# Fitting two helices to a greasy patch with an acidic rim

How do you cover a hydrophobic patch when it is ringed by negative charges? Nonpolar side chains gain from leaving water, but carboxylates need water or a polar partner. That is the problem posed by our target, the uncharacterized 14.6 kDa protein in the sodA1 3' region of Leptolyngbya boryana.

Here is the target: MQTLAQMDILVVDDDPDTRDLLRFMLEDEGAIVTVAPNAKEALSLLERELPKLLVSDVAMPEMDGFELIGRVRELPKGETLPAIALTAYAREEDRQAALRSGFNDYLTKPVDPLELIRLVQQYCLAFPPDA

And here is our starting minibinder, 81 residues long: STVRITVRFEGDDPEQLRQAVEWILRIARRYGLDVEVRVEGDTVTIEVRGLSPRQAKAIAAYVRIIARYLGLEVRVEVETD

In silico complex, binder last:
Amino acid sequence: MQTLAQMDILVVDDDPDTRDLLRFMLEDEGAIVTVAPNAKEALSLLERELPKLLVSDVAMPEMDGFELIGRVRELPKGETLPAIALTAYAREEDRQAALRSGFNDYLTKPVDPLELIRLVQQYCLAFPPDA
Amino acid sequence: STVRITVRFEGDDPEQLRQAVEWILRIARRYGLDVEVRVEGDTVTIEVRGLSPRQAKAIAAYVRIIARYLGLEVRVEVETD
């Protein structure tokens, strides 16, 4: 069953292995996946068209995921864009900081791809694609 | 066409090797992939068969991610049938 059919998802991560893995798993569920290797390129894409869901690494060079999500929340309709953080930070304080920065949820790295799929499905089913 | 991946993990911690195998088996089971595992000392060889080219790229990426996280040496060989 393709539970993510027609869902536009943007994946932002500077690791090409992570981009390849997450694109495949989400596309296998029917999603339309765009990848970006850094926050600057991601922001350029987001300024043109918002996806249904953003999945972003936090620890990226130059512009990190905290700055990225802050910029996204200032975009038209960006305040309500569902966003999942991929974070290396395991402490509860660090996890809470990700949520306060504007992400709706998080997963610790290394990402369990099956848990990511479940979490993505949760957010995409709450916000079905535009007609 | 189908693809075969041969993965060799090497490390001196049997628990790390076992974790790597478990993670690969979980994802292989999700996609119905044929898997064979051989353990020889501190080397584990995993052969995954029946993959599409897209699946092979993703599995190879996951294998590299696992190896980096667990601190294992890894070799990945990809062959088309």

Every structure we discuss is predicted, and every binding outcome is computed from those models rather than measured.

The target's Leu21, Phe24, Met25, Pro110, Pro113 and Leu114 make the patch, and the binder lays two helices across it. Each variant mutates the binder, starting from the best design so far.

## p.Glu22Ala, p.Tyr31Leu and p.Thr80Glu

This variant is predicted to bind about as well as the start. On the binder's first helix, Tyr31 lies against the target's Phe24, Met25 and Asp28; the smaller leucine keeps only Phe24. Meanwhile, binder Tyr62 gains a hydrogen bond to the target's Val111 backbone, and binder Ile66 meets target Pro110. The other two mutated positions make no lasting contact. We keep the starting design.

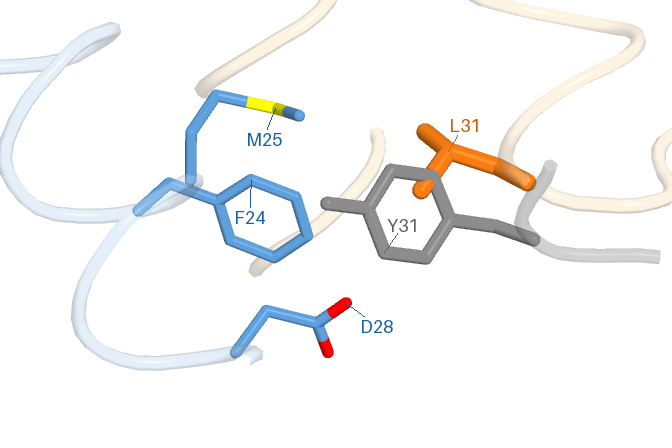
Here is p.Tyr31Leu, with the old side chain gray, the new one orange, and target Phe24, Met25 and Asp28 blue. Each close-up shows one of several predicted models, with close polar atoms joined by dashes; the text counts only contacts that most of the models share.

## p.Ile65His

Against the best design so far, p.Ile65His ranks about equally for predicted binding. On the second helix, isoleucine touches target Asp17. Histidine instead hydrogen-bonds to the target's Thr18 and Val111 backbone, nestling among Leu21, Lys109 and Pro110. But binder Arg68 loses its salt bridge to target Asp17, which may cancel the gain. Isoleucine stays.

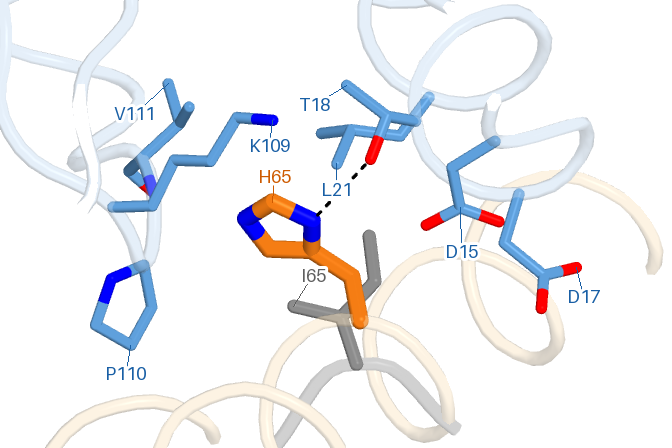
We see p.Ile65His among target Asp17, Thr18, Leu21, Lys109, Pro110 and Val111.

## p.Arg30Tyr and p.Ala61Lys

With this pair, predicted binding goes steeply downward. Originally, binder Arg30 pairs with target Glu29 and touches Leu114, while binder Ala61 sits against target Asp17. The variant cannot be placed reliably, so we cannot read its contacts. Perhaps lysine is too long for alanine's space, but the two mutations are not separated here. We discard the variant.

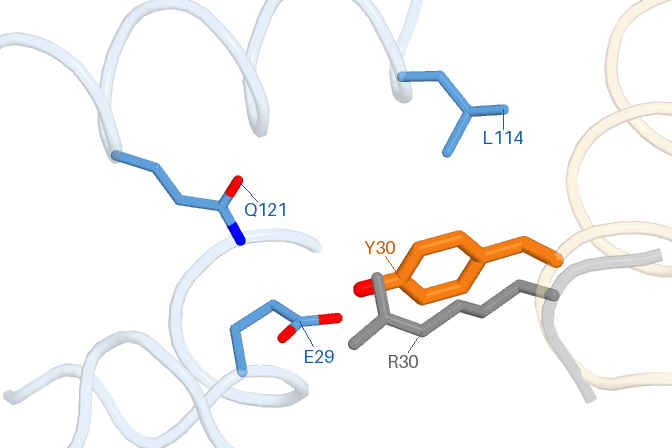
The old binder is overlaid on the new pose to show p.Arg30Tyr with target Glu29, Leu114 and Gln121.

## p.Tyr31Leu and p.Leu70Phe

Following these mutations, modelled binding is slightly enhanced. Leucine again keeps only target Phe24, and binder Tyr62 and Ile66 again pick up the target's Val111 backbone and Pro110. Position 70, on the binder's second helix, has no steady target contact before or after, so the contacts don't explain why this pairing fares better than the first variant. We carry both forward.

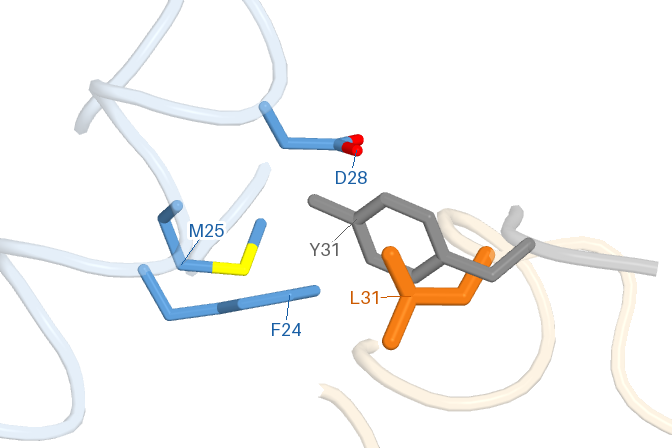
This view places p.Tyr31Leu beside target Phe24, Met25 and Asp28.

## p.Gln19Tyr and p.Phe70Leu

This variant is predicted to bind slightly worse. Neither binder position 19, on the first helix, nor position 70 engages the target in either form, leaving the dip unexplained. We keep neither mutation.

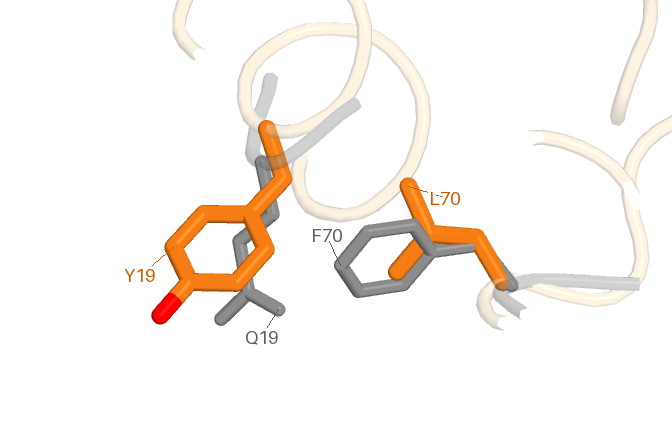
Here are p.Gln19Tyr and p.Phe70Leu, with no target residue near enough to draw.

## p.Ile59Phe and p.Phe70Leu

Compared with the best design so far, this pair ranks lower for predicted binding. Neither second-helix position holds the target, yet binder Trp23 leaves target Asp112, and binder Tyr62 loses its backbone hydrogen bond. The bulky ring at 59 might disturb the binder's own packing. We set the pair aside.

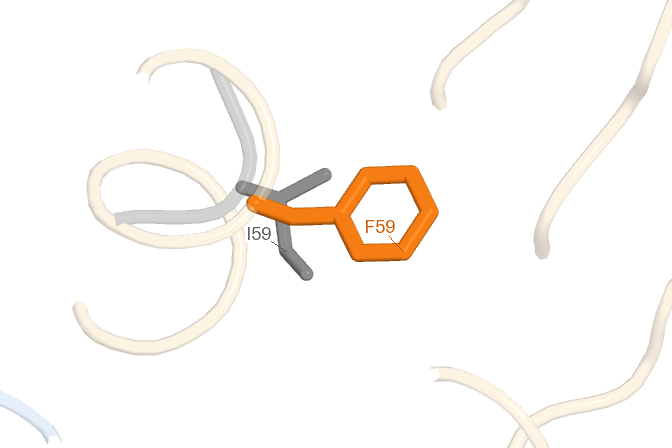
This is p.Ile59Phe, with no target residue within drawing range.

## p.Arg26Lys and p.Phe70Leu

Here predicted binding moves in neither direction. On the first helix, lysine preserves arginine's salt bridge to target Asp112 and also touches target Leu114, suggesting that either positive side chain serves. Binder Trp23 and Tyr62 lose the same contacts as in the previous variant, so those losses alone probably don't explain its decline. We adopt neither mutation.

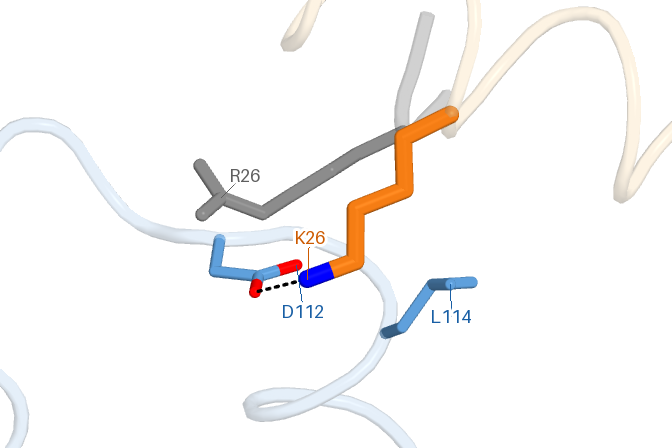
We see p.Arg26Lys next to target Asp112 and Leu114.

## p.Val63Ile and p.Phe70Leu

After these mutations, computed binding is essentially unaltered. Both second-helix positions stay out of steady contact. The binder's Trp23, Tyr62 and Ile66 let go of the target's Asp112, Val111 and Pro110, respectively, at no evident cost. The best design so far stands.

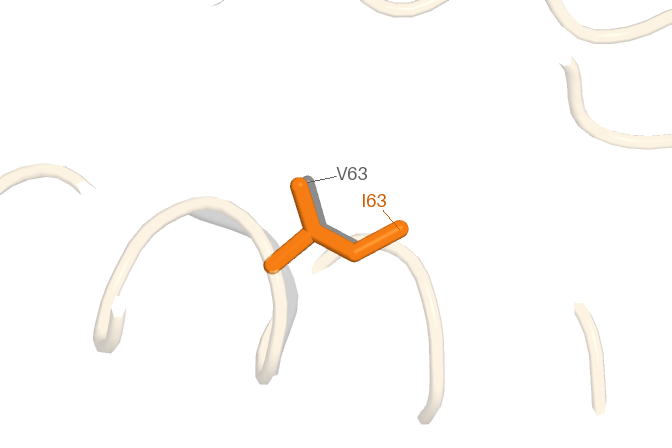
Here is p.Val63Ile, with no target residue close enough to appear.

## p.Arg30Tyr, p.Ala60Arg and p.Tyr69Phe

Make these three changes, and the binder's predicted hold is tighter. On the first helix, Tyr30 replaces a salt bridge to target Glu29 with a hydrogen bond and lays its ring against target Pro113, Leu114 and Ile117. Tyrosine plausibly suits this border, offering a hydroxyl to the acid and a ring to the patch.

On the second helix, Phe69 keeps target Pro110 and adds Lys109, while position 60 finds no steady partner either way. All three go forward. Since Tyr30 is tolerated here, suspicion for the earlier collapse falls on p.Ala61Lys, although the backgrounds differ.

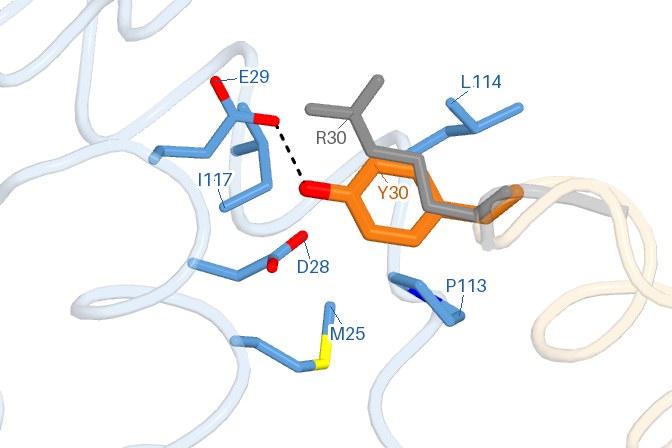
This view shows p.Arg30Tyr with target Glu29, Pro113, Leu114 and Ile117.

## p.Val7Ile, p.Tyr62Trp, p.Phe69Tyr and p.Phe70Leu

This variant is expected to bind about as well. Binder Trp62 gives up tyrosine's hydrogen bond, keeps target Leu21 and spreads over target Pro110, Val111 and Pro113. Binder Tyr69 hydrogen-bonds to the target's Lys109 backbone, while binder positions 7 and 70 remain uninvolved. Other contacts come and go, perhaps evening things out. Nothing is carried forward.

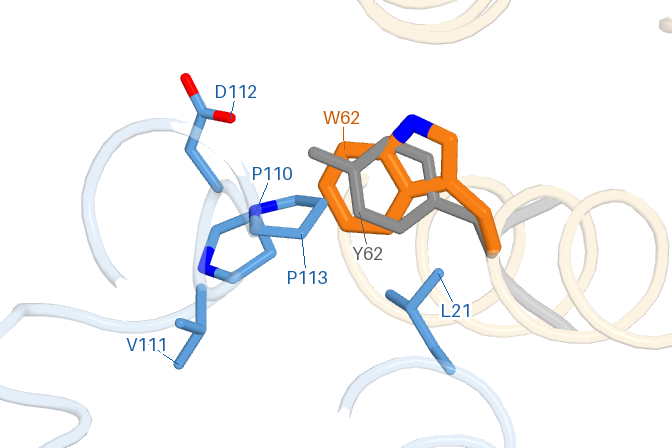
We see p.Tyr62Trp with target Leu21 and Pro110 through Pro113.

## p.Val48Ile, p.Phe69Tyr and p.Phe70Leu

Set against the best design so far, this trio ranks about level for predicted binding. Binder Tyr69 keeps target Pro110 but loses Lys109; binder positions 48, on a strand, and 70 have no lasting target contacts. The added hydroxyl seems to offer little, and we move on unchanged.

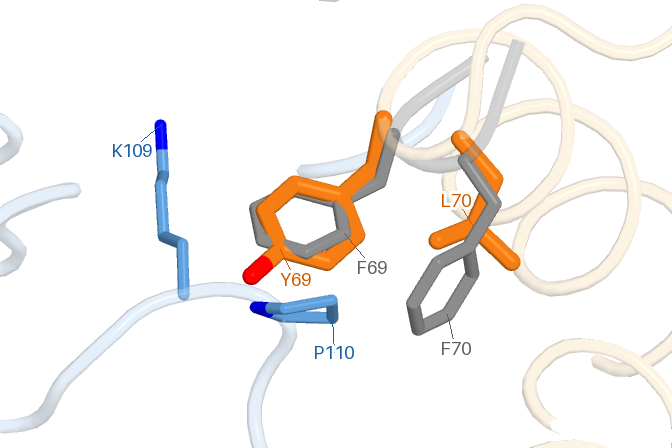
Here are p.Phe69Tyr and p.Phe70Leu with target Lys109 and Pro110.

## p.Tyr62Trp and p.Phe69Tyr

For this pair, predicted binding shows no real shift. Tryptophan again trades a hydrogen bond for broader packing, here on target Leu21, Val111 and Pro113, while binder Tyr69 touches only target Pro110. It looks like an even exchange, and we keep neither mutation.

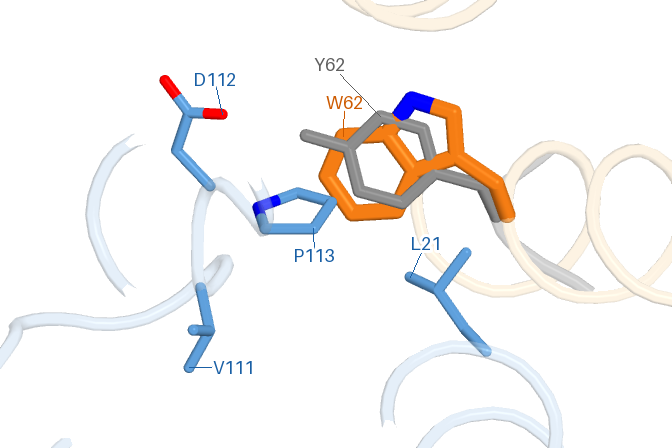
This view sets p.Tyr62Trp beside target Leu21, Val111, Asp112 and Pro113.

## p.Leu31Met

Following p.Leu31Met alone, modelled binding is reduced. Both side chains touch target Phe24, but binder Gln55 now loses that ring, and binder Arg54 switches its salt bridge from target Glu27 to Asp28. Branched leucine may seat this corner better than flexible methionine. Leucine stays.

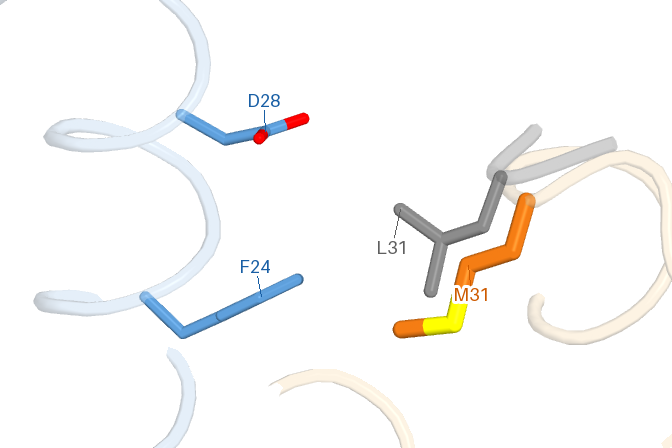
We see p.Leu31Met near target Phe24 and Asp28.

## p.Arg60Ala, p.Phe69Tyr and p.Phe70Leu

With these reversions, the predicted hold is neither tighter nor looser. Either ring at binder position 69 covers target Lys109 and Pro110, and the other two positions have no steady partners. This variant differs from the start only by Tyr30 and Leu31, which points to Tyr30 as the likely source of its trio's earlier gain. The reversions are not adopted.

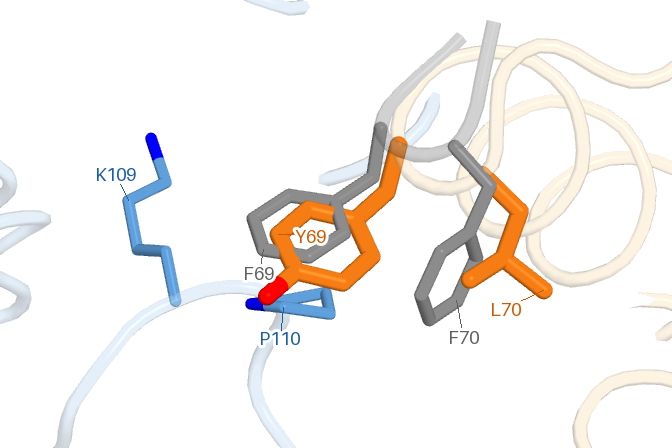
Target Lys109 and Pro110 appear alongside p.Phe69Tyr and p.Phe70Leu.

## p.Val7Ile, p.Tyr62Trp, p.Phe70Leu, p.Val78Ile and p.Thr80Glu

This variant is predicted to bind slightly better. Binder Trp62 forgoes the backbone hydrogen bond but covers target Leu21 and the whole stretch from Pro110 to Pro113. Binder Ile27 gains target Met25 and Leu114, though a few contacts elsewhere lapse. The other four mutations, three on strands, make no steady target contact, and we cannot credit any one of the five. We keep them all.

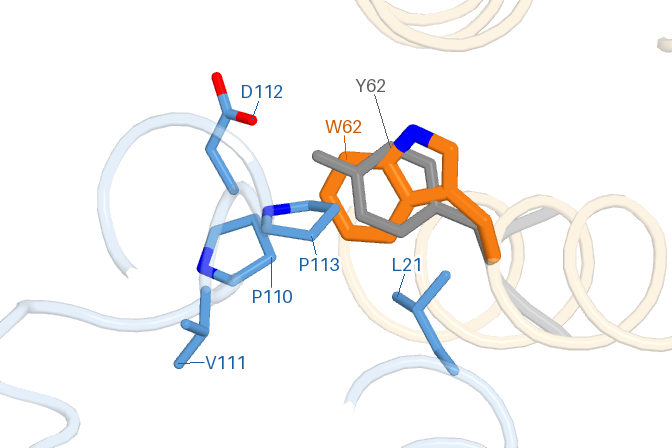
Here is p.Tyr62Trp among target Leu21, Pro110, Val111, Asp112 and Pro113.

## What this target asks of a binder

That last variant is our best overall, with predicted binding far better than the start's and a confidently modelled interface.

Its sequence is: STVRITIRFEGDDPEQLRQAVEWILRIARYLGLDVEVRVEGDTVTIEVRGLSPRQAKAIRAWVRIIARFLGLEVRVEIEED

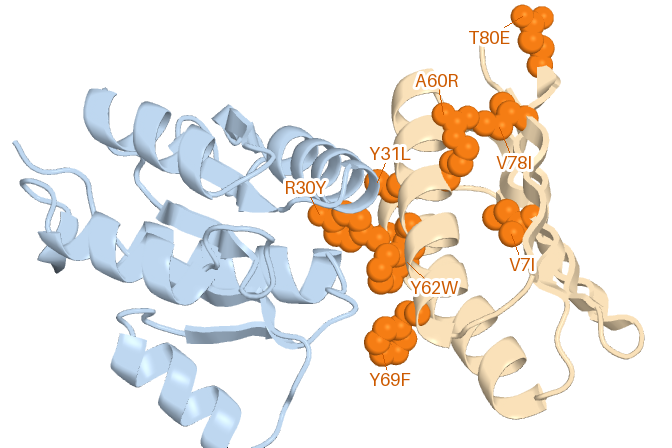
The final complex shows the target in pale blue and the binder in pale orange, with side chains that differ from the start as orange spheres.

The predictions favor a nonpolar center on the binder: Ile27 over target Met25, Pro113 and Leu114, Leu31 against target Phe24, and aromatic rings at binder positions 62 and 69 along the target's Lys109 to Pro113 stretch. Tyrosine or tryptophan serves at 62, and tyrosine or phenylalanine at 69. At binder position 30, they favor tyrosine, which packs on the patch while hydrogen-bonding to target Glu29.

Around the rim, the models retain positive charges: binder Arg26 meets target Asp112, where lysine also serves; binder Arg54 meets target Glu27; and binder Arg64 and Arg68 meet target Asp17, with Arg68 also reaching target Asp15.

The predictions argue against methionine at binder position 31 and, less certainly because other mutations came along, against lysine at 61 and phenylalanine at 59. Nor do they reward extra hydrogen bonds for their own sake, so weigh each new contact against what it displaces.